Designing a minibinder against ParM

Our target is the chromosome segregation protein ParM, from Enterobacterales, or possibly one domain of it.

Target sequence: MADHRISDIQKKTLKILYWLNERQGKDHLPVPATALFEMVAKNTQHTIAASNYRKSCQTLVKRGMLNQYRHPKTLRLAYKLTPDGKQQAKKICDKDSN

Starting binder, 67 residues: SEERLRENALLLERLFREVAKIIDDPAAVRRFIERVRRKLPPSQAPVIPALAAMAELYREFKRKAAQ

Predicted complex (target, then binder):
Amino acid sequence: MADHRISDIQKKTLKILYWLNERQGKDHLPVPATALFEMVAKNTQHTIAASNYRKSCQTLVKRGMLNQYRHPKTLRLAYKLTPDGKQQAKKICDKDSN
Amino acid sequence: SEERLRENALLLERLFREVAKIIDDPAAVRRFIERVRRKLPPSQAPVIPALAAMAELYREFKRKAAQ
Repeated sequence: MADHRISDIQKKTLKILYWLNERQGKDHLPVPATALFEMVAKNTQHTIAASNYRKSCQTLVKRGMLNQYRHPKTLRLAYKLTPDGKQQAKKICDKDSN
Repeated sequence: SEERLRENALLLERLFREVAKIIDDPAAVRRFIERVRRKLPPSQAPVIPALAAMAELYREFKRKAAQ
């Protein structure tokens, strides 16, 4: 239970990925980091620096919530929920529906 | 394979940028996605449901932000 604090931006990121996974069926694609950032930015009232968002995603990777996919030529990043990340995202979504 | 996932994510990124430019016109988005669907080989087909889901969510967030 030492890491149950998840920032608002990280919660939004997990929820967005969960929502997208539920609409893709079995062949889930990693979501490009820039698209994910764009969607989170539209869903928050304050400006978020891209570098700070990148750190937030890296923290989620380190905690085992996301897998990171890095394109070898362009170095572009994309993220996909791990099984643990999906479970955490579902918990956050269920709590918010109350 | 992981390389296929990375290539499809890169393609998804480019296509989402185009969708974002026309996001306020749902008919234009639908026409764009259909045009892409007709051109994609089977190995890239998973990009379509991902793009459609992302477009739906992005439009919803823009709509809520305007409230």

The site on the target spans helices carrying W19, L20, A35 and M39, loops carrying L29 and P32, and strands carrying Y69 and R76. Every structure here is predicted, and every effect comes from a computed score of the interface, so nothing is measured.

Each design makes one replacement in the binder and is compared with the reference, the best design so far. We begin with the starting binder in that role.

1. We start with N8->S in the binder's first helix, where the asparagine has no consistent contact with the target. The result is a poorer predicted binder. The binder moves, bringing the serine against target M39 and binder K64 against target P72. Those contacts apparently do not compensate for the rearrangement.

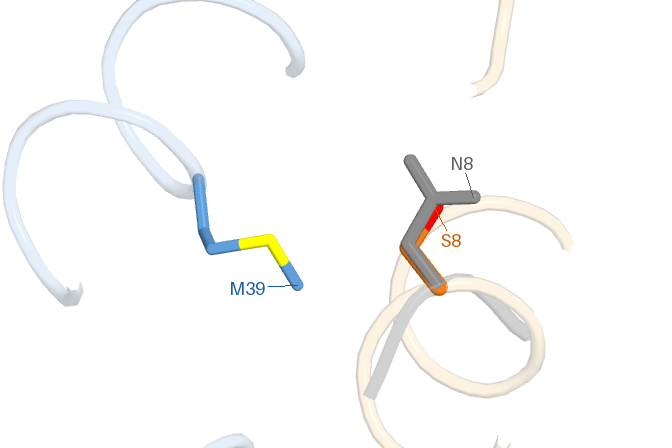
Close-up of N8->S near target M39, with the old side chain in gray, the new one in orange and target residues in blue. Only one of the repeated predictions is pictured each time, with dashes for its possible hydrogen bonds; some don't hold up in repeat predictions, and the text doesn't count them.

2. In the third helix, M54 grazes target V31 and A35, and we try M54->Y. The modelled interaction gets much weaker. The binder cannot be placed reliably, so there are no new contacts to read. Perhaps a rigid ring fits badly where flexible methionine can adapt.

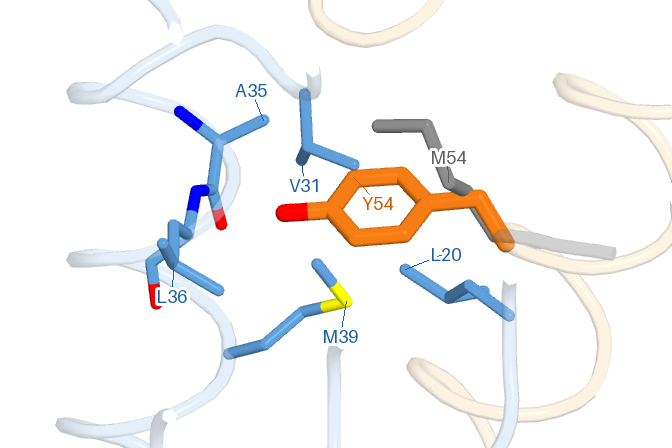
M54->Y laid onto the reference pose, with target L20, V31, A35, L36 and M39.

3. K62->Q removes a charge from a third-helix position that makes no lasting target contact. The predicted effect is neutral. Glutamine finds no partner either, which probably explains the indifference. We keep the lysine.

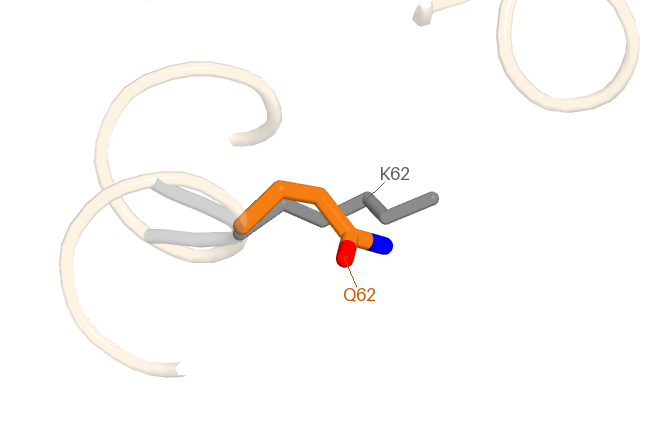
K62->Q, with no target residue close enough to be drawn.

4. L10->A shortens a first-helix leucine that has no stable hold on the target. This design is inferior by the score. The alanine brushes target H71, while binder R6 and L57 gain contacts with target Y69 and M39, respectively. These contacts do not explain the loss.

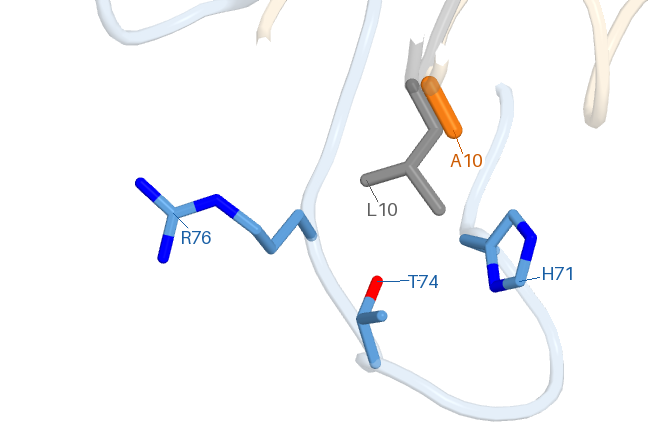
L10->A beside target H71, T74 and R76.

5. Back at the methionine that skims target V31 and A35, we make M54->P. The predicted effect is strongly negative, and the model settles on no dependable arrangement. Proline lacks the backbone hydrogen-bond donor a helix uses, so it may distort the third helix as well as removing methionine's reach.

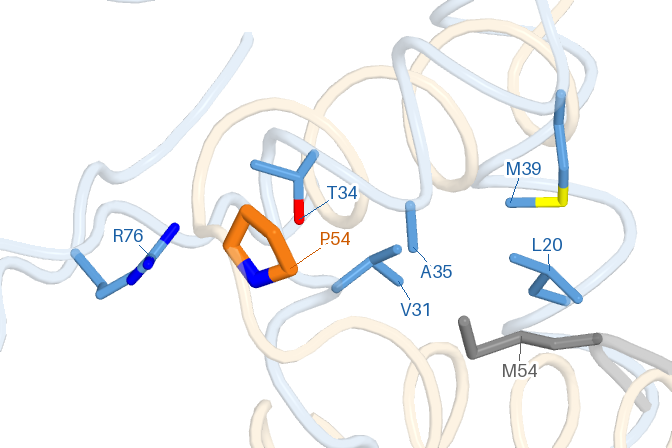
M54->P laid onto the reference pose, with target L20, V31, T34, A35, M39 and R76.

6. Near the end of the third helix, F61 makes no regular contact with the target. With F61->L, we have a better predicted binder. The leucine rests against target M39 and N43, suggesting that a smaller, branched hydrophobic side chain fits where the ring does not. This design becomes the reference, and we now read contacts from its model.

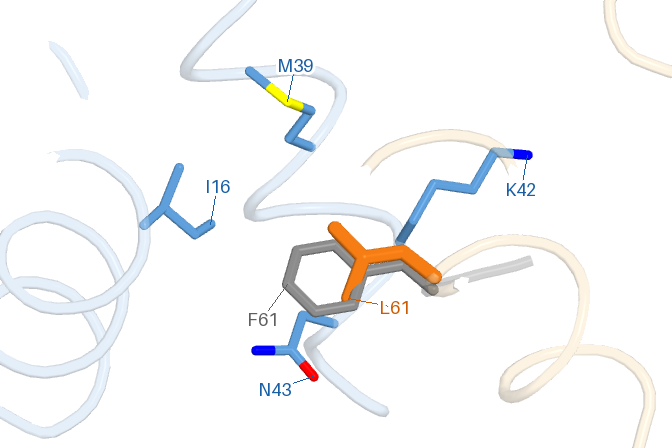
F61->L among target I16, M39, K42 and N43.

7. F16->W enlarges a first-helix ring that lies against target A35. The modelled interaction weakens. In a changed pose, tryptophan meets target L29, and binder S1, E2 and E13 reach target N43, K15 and L20, respectively. The larger ring may be too bulky for the original spot.

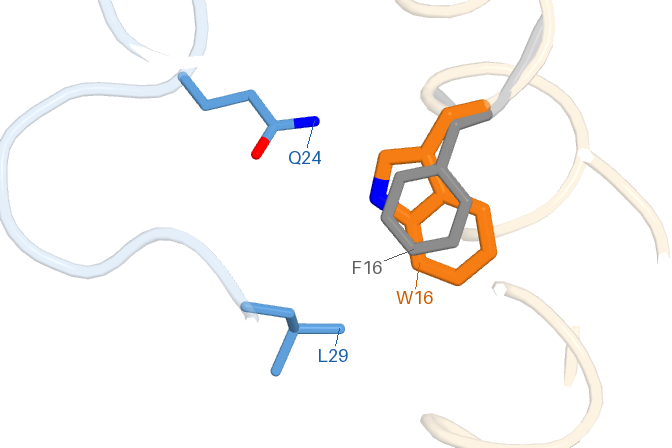
F16->W with target Q24 and L29.

8. F16->I gives that same neighbor of target A35 a branched side chain. By the score, the two designs are about level. The binder repositions, leaving the isoleucine just in reach of target Q24. Binder E2 pairs with target K15, and binder M54 and L57 meet target V31 and P30, perhaps offsetting the lost contact. The reference stands.

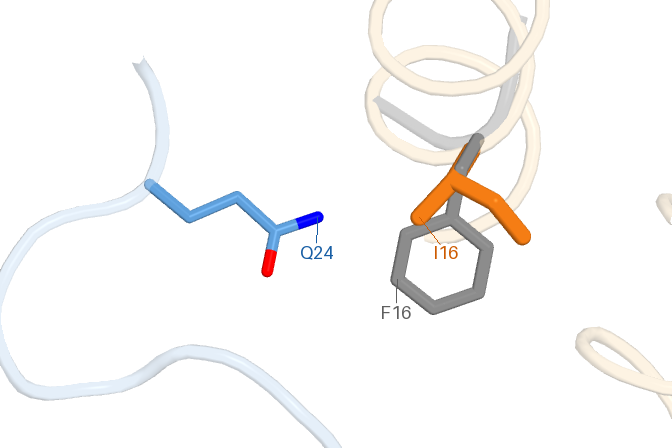
F16->I near target Q24.

9. In the reference, M54 sits against target L20, and now we make M54->H. This is a poorer predicted binder. The pose changes, and histidine lies against target L29, V31 and P32. With tyrosine, proline and histidine all losing ground, the position seems to prefer a flexible, nonpolar chain.

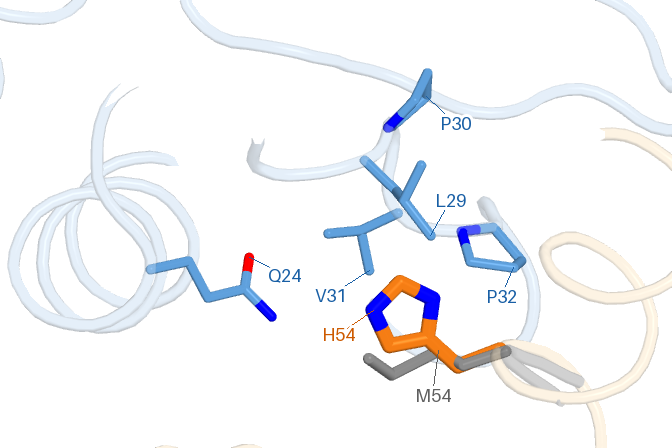
M54->H with target Q24, L29, P30, V31 and P32.

10. N8->H replaces an asparagine that, in this reference, touches target L29. The modelled interaction is essentially unchanged. Histidine hydrogen-bonds to target N43 as the binder relocates, and binder A9 and E13 meet target I16 and L20. This looks like an even trade of contacts, and we do not keep it.

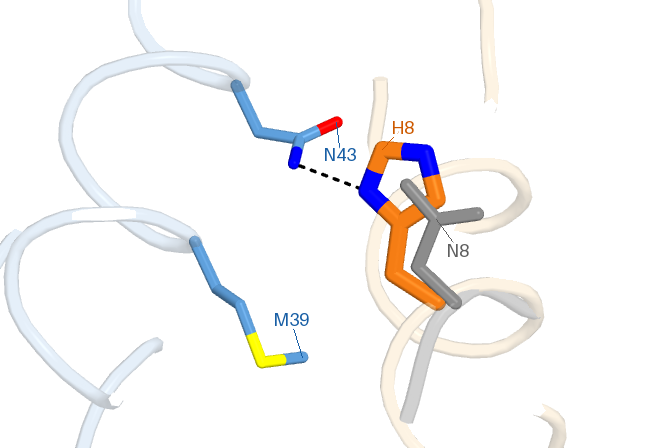
N8->H near target M39 and N43.

11. L57, in the third helix, nestles among target I16, W19, L20 and M39. For L57->E, the predicted effect is negative. The binder moves, and glutamate ends up by target L29 and P32. A likely reason is that burying a charge in the original hydrophobic patch costs too much.

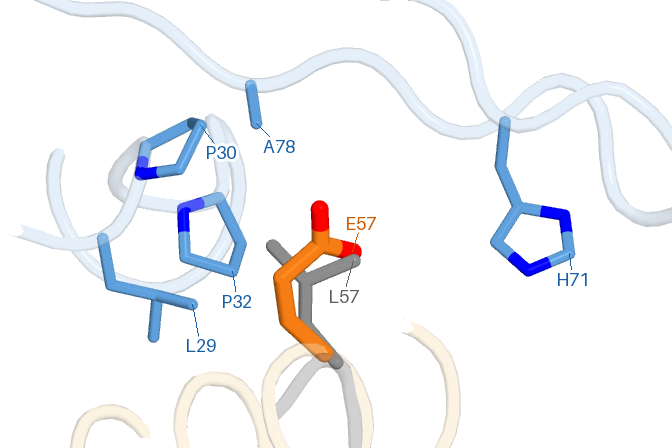
L57->E with target L29, P30, P32, H71 and A78.

12. F16->D puts a short acid in place of the ring contacting target A35. The design is far inferior by the score. Aspartate hydrogen-bonds to target Q24 in an altered pose. Taken with tryptophan and isoleucine, this suggests that position 16 needs a hydrophobic side chain of moderate size.

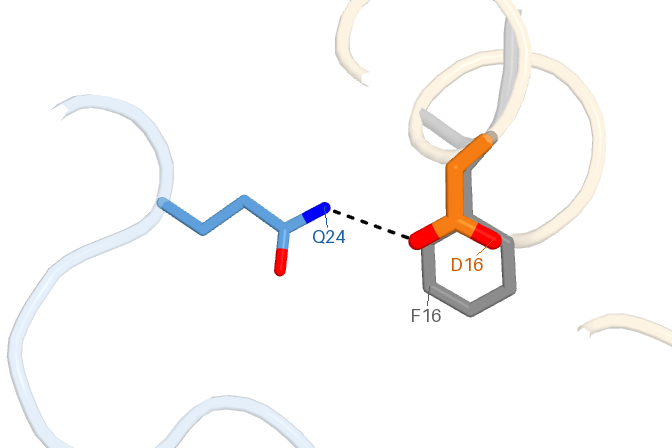
F16->D near target Q24.

13. Early in the third helix, P46 leans on target L29. P46->I makes a comparable predicted binder. The binder resettles with isoleucine against target K42 and binder L10 against target W19. Proline therefore seems dispensable, but with nothing gained, it stays.

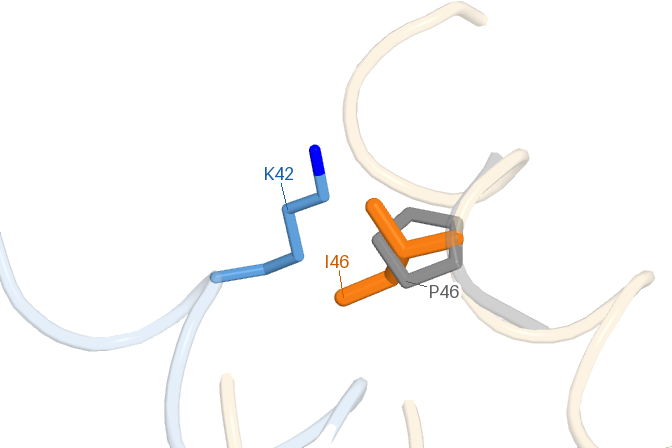
P46->I beside target K42.

14. Its neighbor V47 also touches target L29, and we try V47->K. The modelled interaction becomes far weaker. Lysine does form a salt bridge with target E38, but in a displaced pose. That ion pair apparently cannot make up for giving up valine's compact, nonpolar fit.

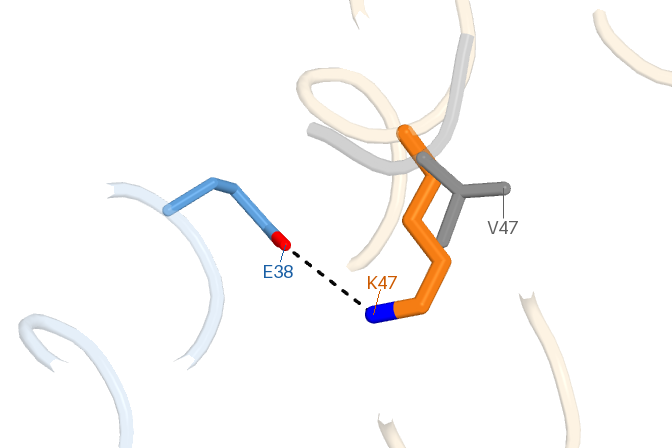
V47->K with target E38.

15. V47->R brings arginine to the same contact with target L29. Again we get a much poorer predicted binder, this time with no trustworthy placement. Both results suggest that a long, positively charged side chain is ill suited here.

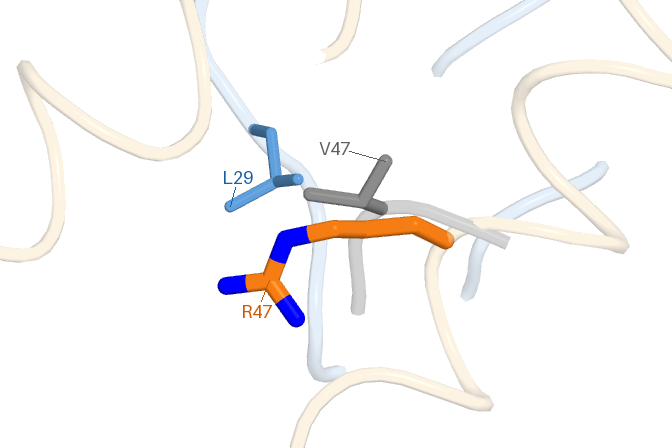
V47->R near target L29.

16. L57->Y places an aromatic ring at the position that contacts target I16, W19, L20 and M39. The predicted effect is negligible. With the binder reoriented, tyrosine lies against target P32, H71, R76 and A78, and makes a hydrogen bond to H71 involving the backbone. Unlike glutamate, it seems to find an equally good alternative home. We retain leucine.

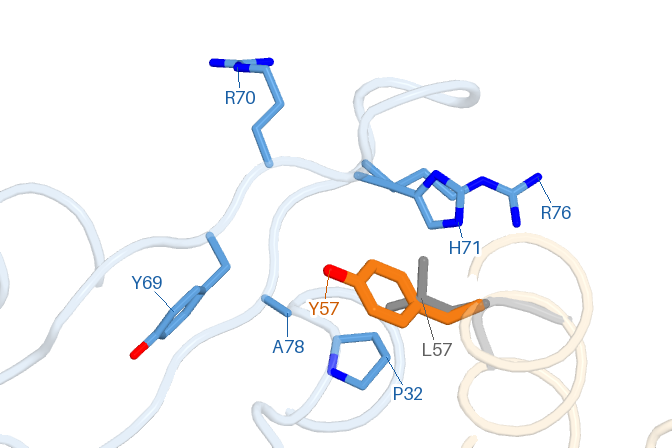
L57->Y among target P32, Y69, R70, H71, R76 and A78.

17. Next along the helix, Y58 hydrogen-bonds to target E38 and lies against E38 and K42. Y58->W is roughly equal to the reference by the score. Tryptophan contacts target L29, while binder S1 hydrogen-bonds to target N43 and binder E2 pairs with target K15. These gains may balance the lost hydrogen bond, and tyrosine stays.

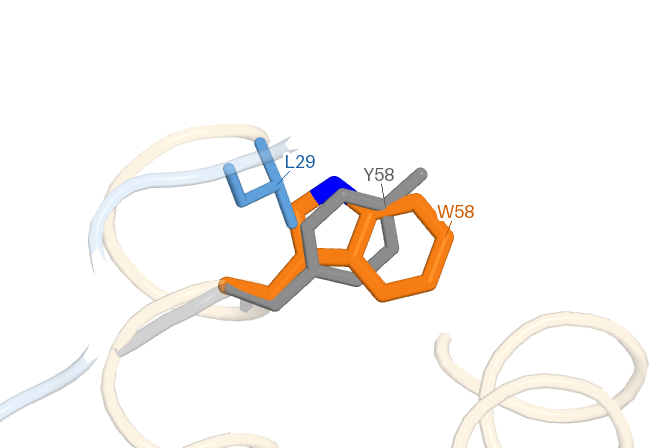
Y58->W with target L29.

18. L5->E introduces an acid into the first helix, where leucine rests on target P30 and Y69. The modelled interaction gets much stronger. Glutamate preserves both contacts and adds a salt bridge to target K80. Its methylene groups probably stand in for leucine while its charged tip reaches the lysine. This becomes the reference.

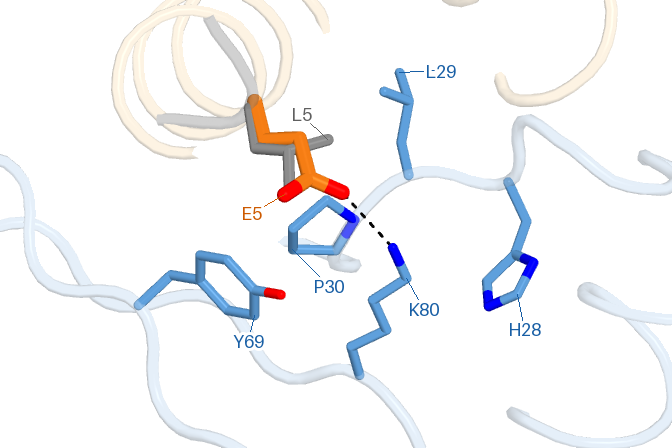
L5->E among target H28, L29, P30, Y69 and K80.

19. N8->D turns the amide next to target L29 into an acid. The predicted effect is close to nil. Aspartate keeps the L29 contact, and binder R6 gains a hydrogen bond to the backbone of target R70. The new charge forms no salt bridge, which may be why it adds nothing, and we keep asparagine.

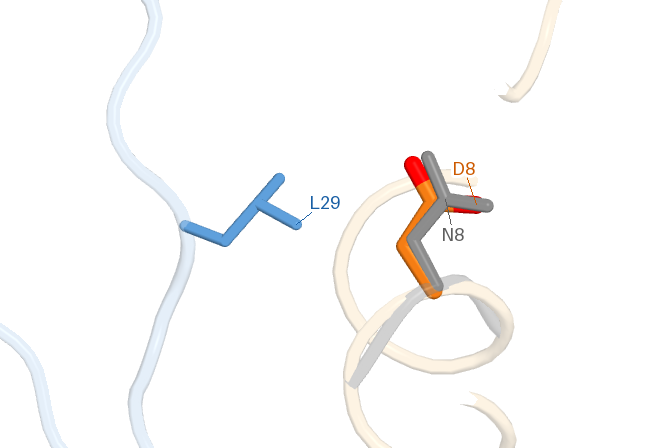
N8->D beside target L29.

The best design overall is design 18, carrying F61->L and L5->E. It is a far better predicted binder than the start, and its interface is modelled with confidence.

Final sequence: SEERERENALLLERLFREVAKIIDDPAAVRRFIERVRRKLPPSQAPVIPALAAMAELYRELKRKAAQ

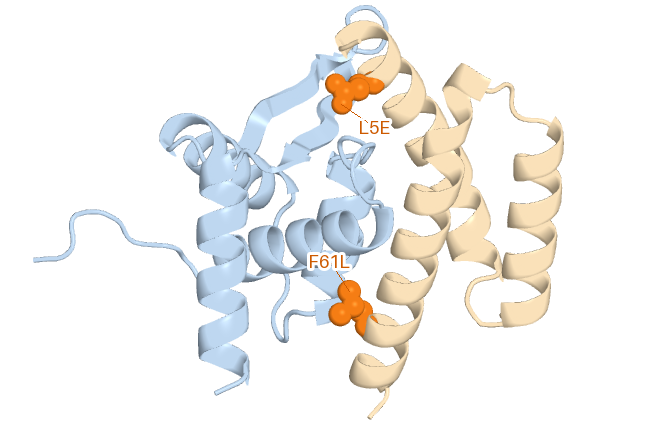
The final complex, with the target in pale blue, the binder in pale orange and the side chains that differ from the start as orange spheres.

So what does this target want? The predictions favor a binder that engages it with two helices. On the first, they favor glutamate at position 5, lying across target P30 and Y69 and pairing with K80. Position 10 does better with leucine than alanine, and position 16, by target A35, suits a medium-sized hydrophobic residue. Binder E7 and E13 add polar contacts to target H71, T34 and R76, although neither is tested here.

On the third helix, the predictions favor compact valine at 47 against target L29, flexible methionine at 54 against L20, and leucine at 61 against M39 and N43. Leucine at 57 covers the target's hydrophobic patch of I16, W19, L20 and M39, with tyrosine an equal alternative in another pose. Binder positions 46, 58 and 62 tolerate the one replacement each receives, and position 8 accepts histidine or aspartate, though serine fares worse in the starting design.

The predictions argue against tyrosine, histidine or proline at 54, tryptophan at 16, acids at 16 or 57, and long basic side chains at 47. They favor a new charge where it reaches a partner while preserving the packing already in place.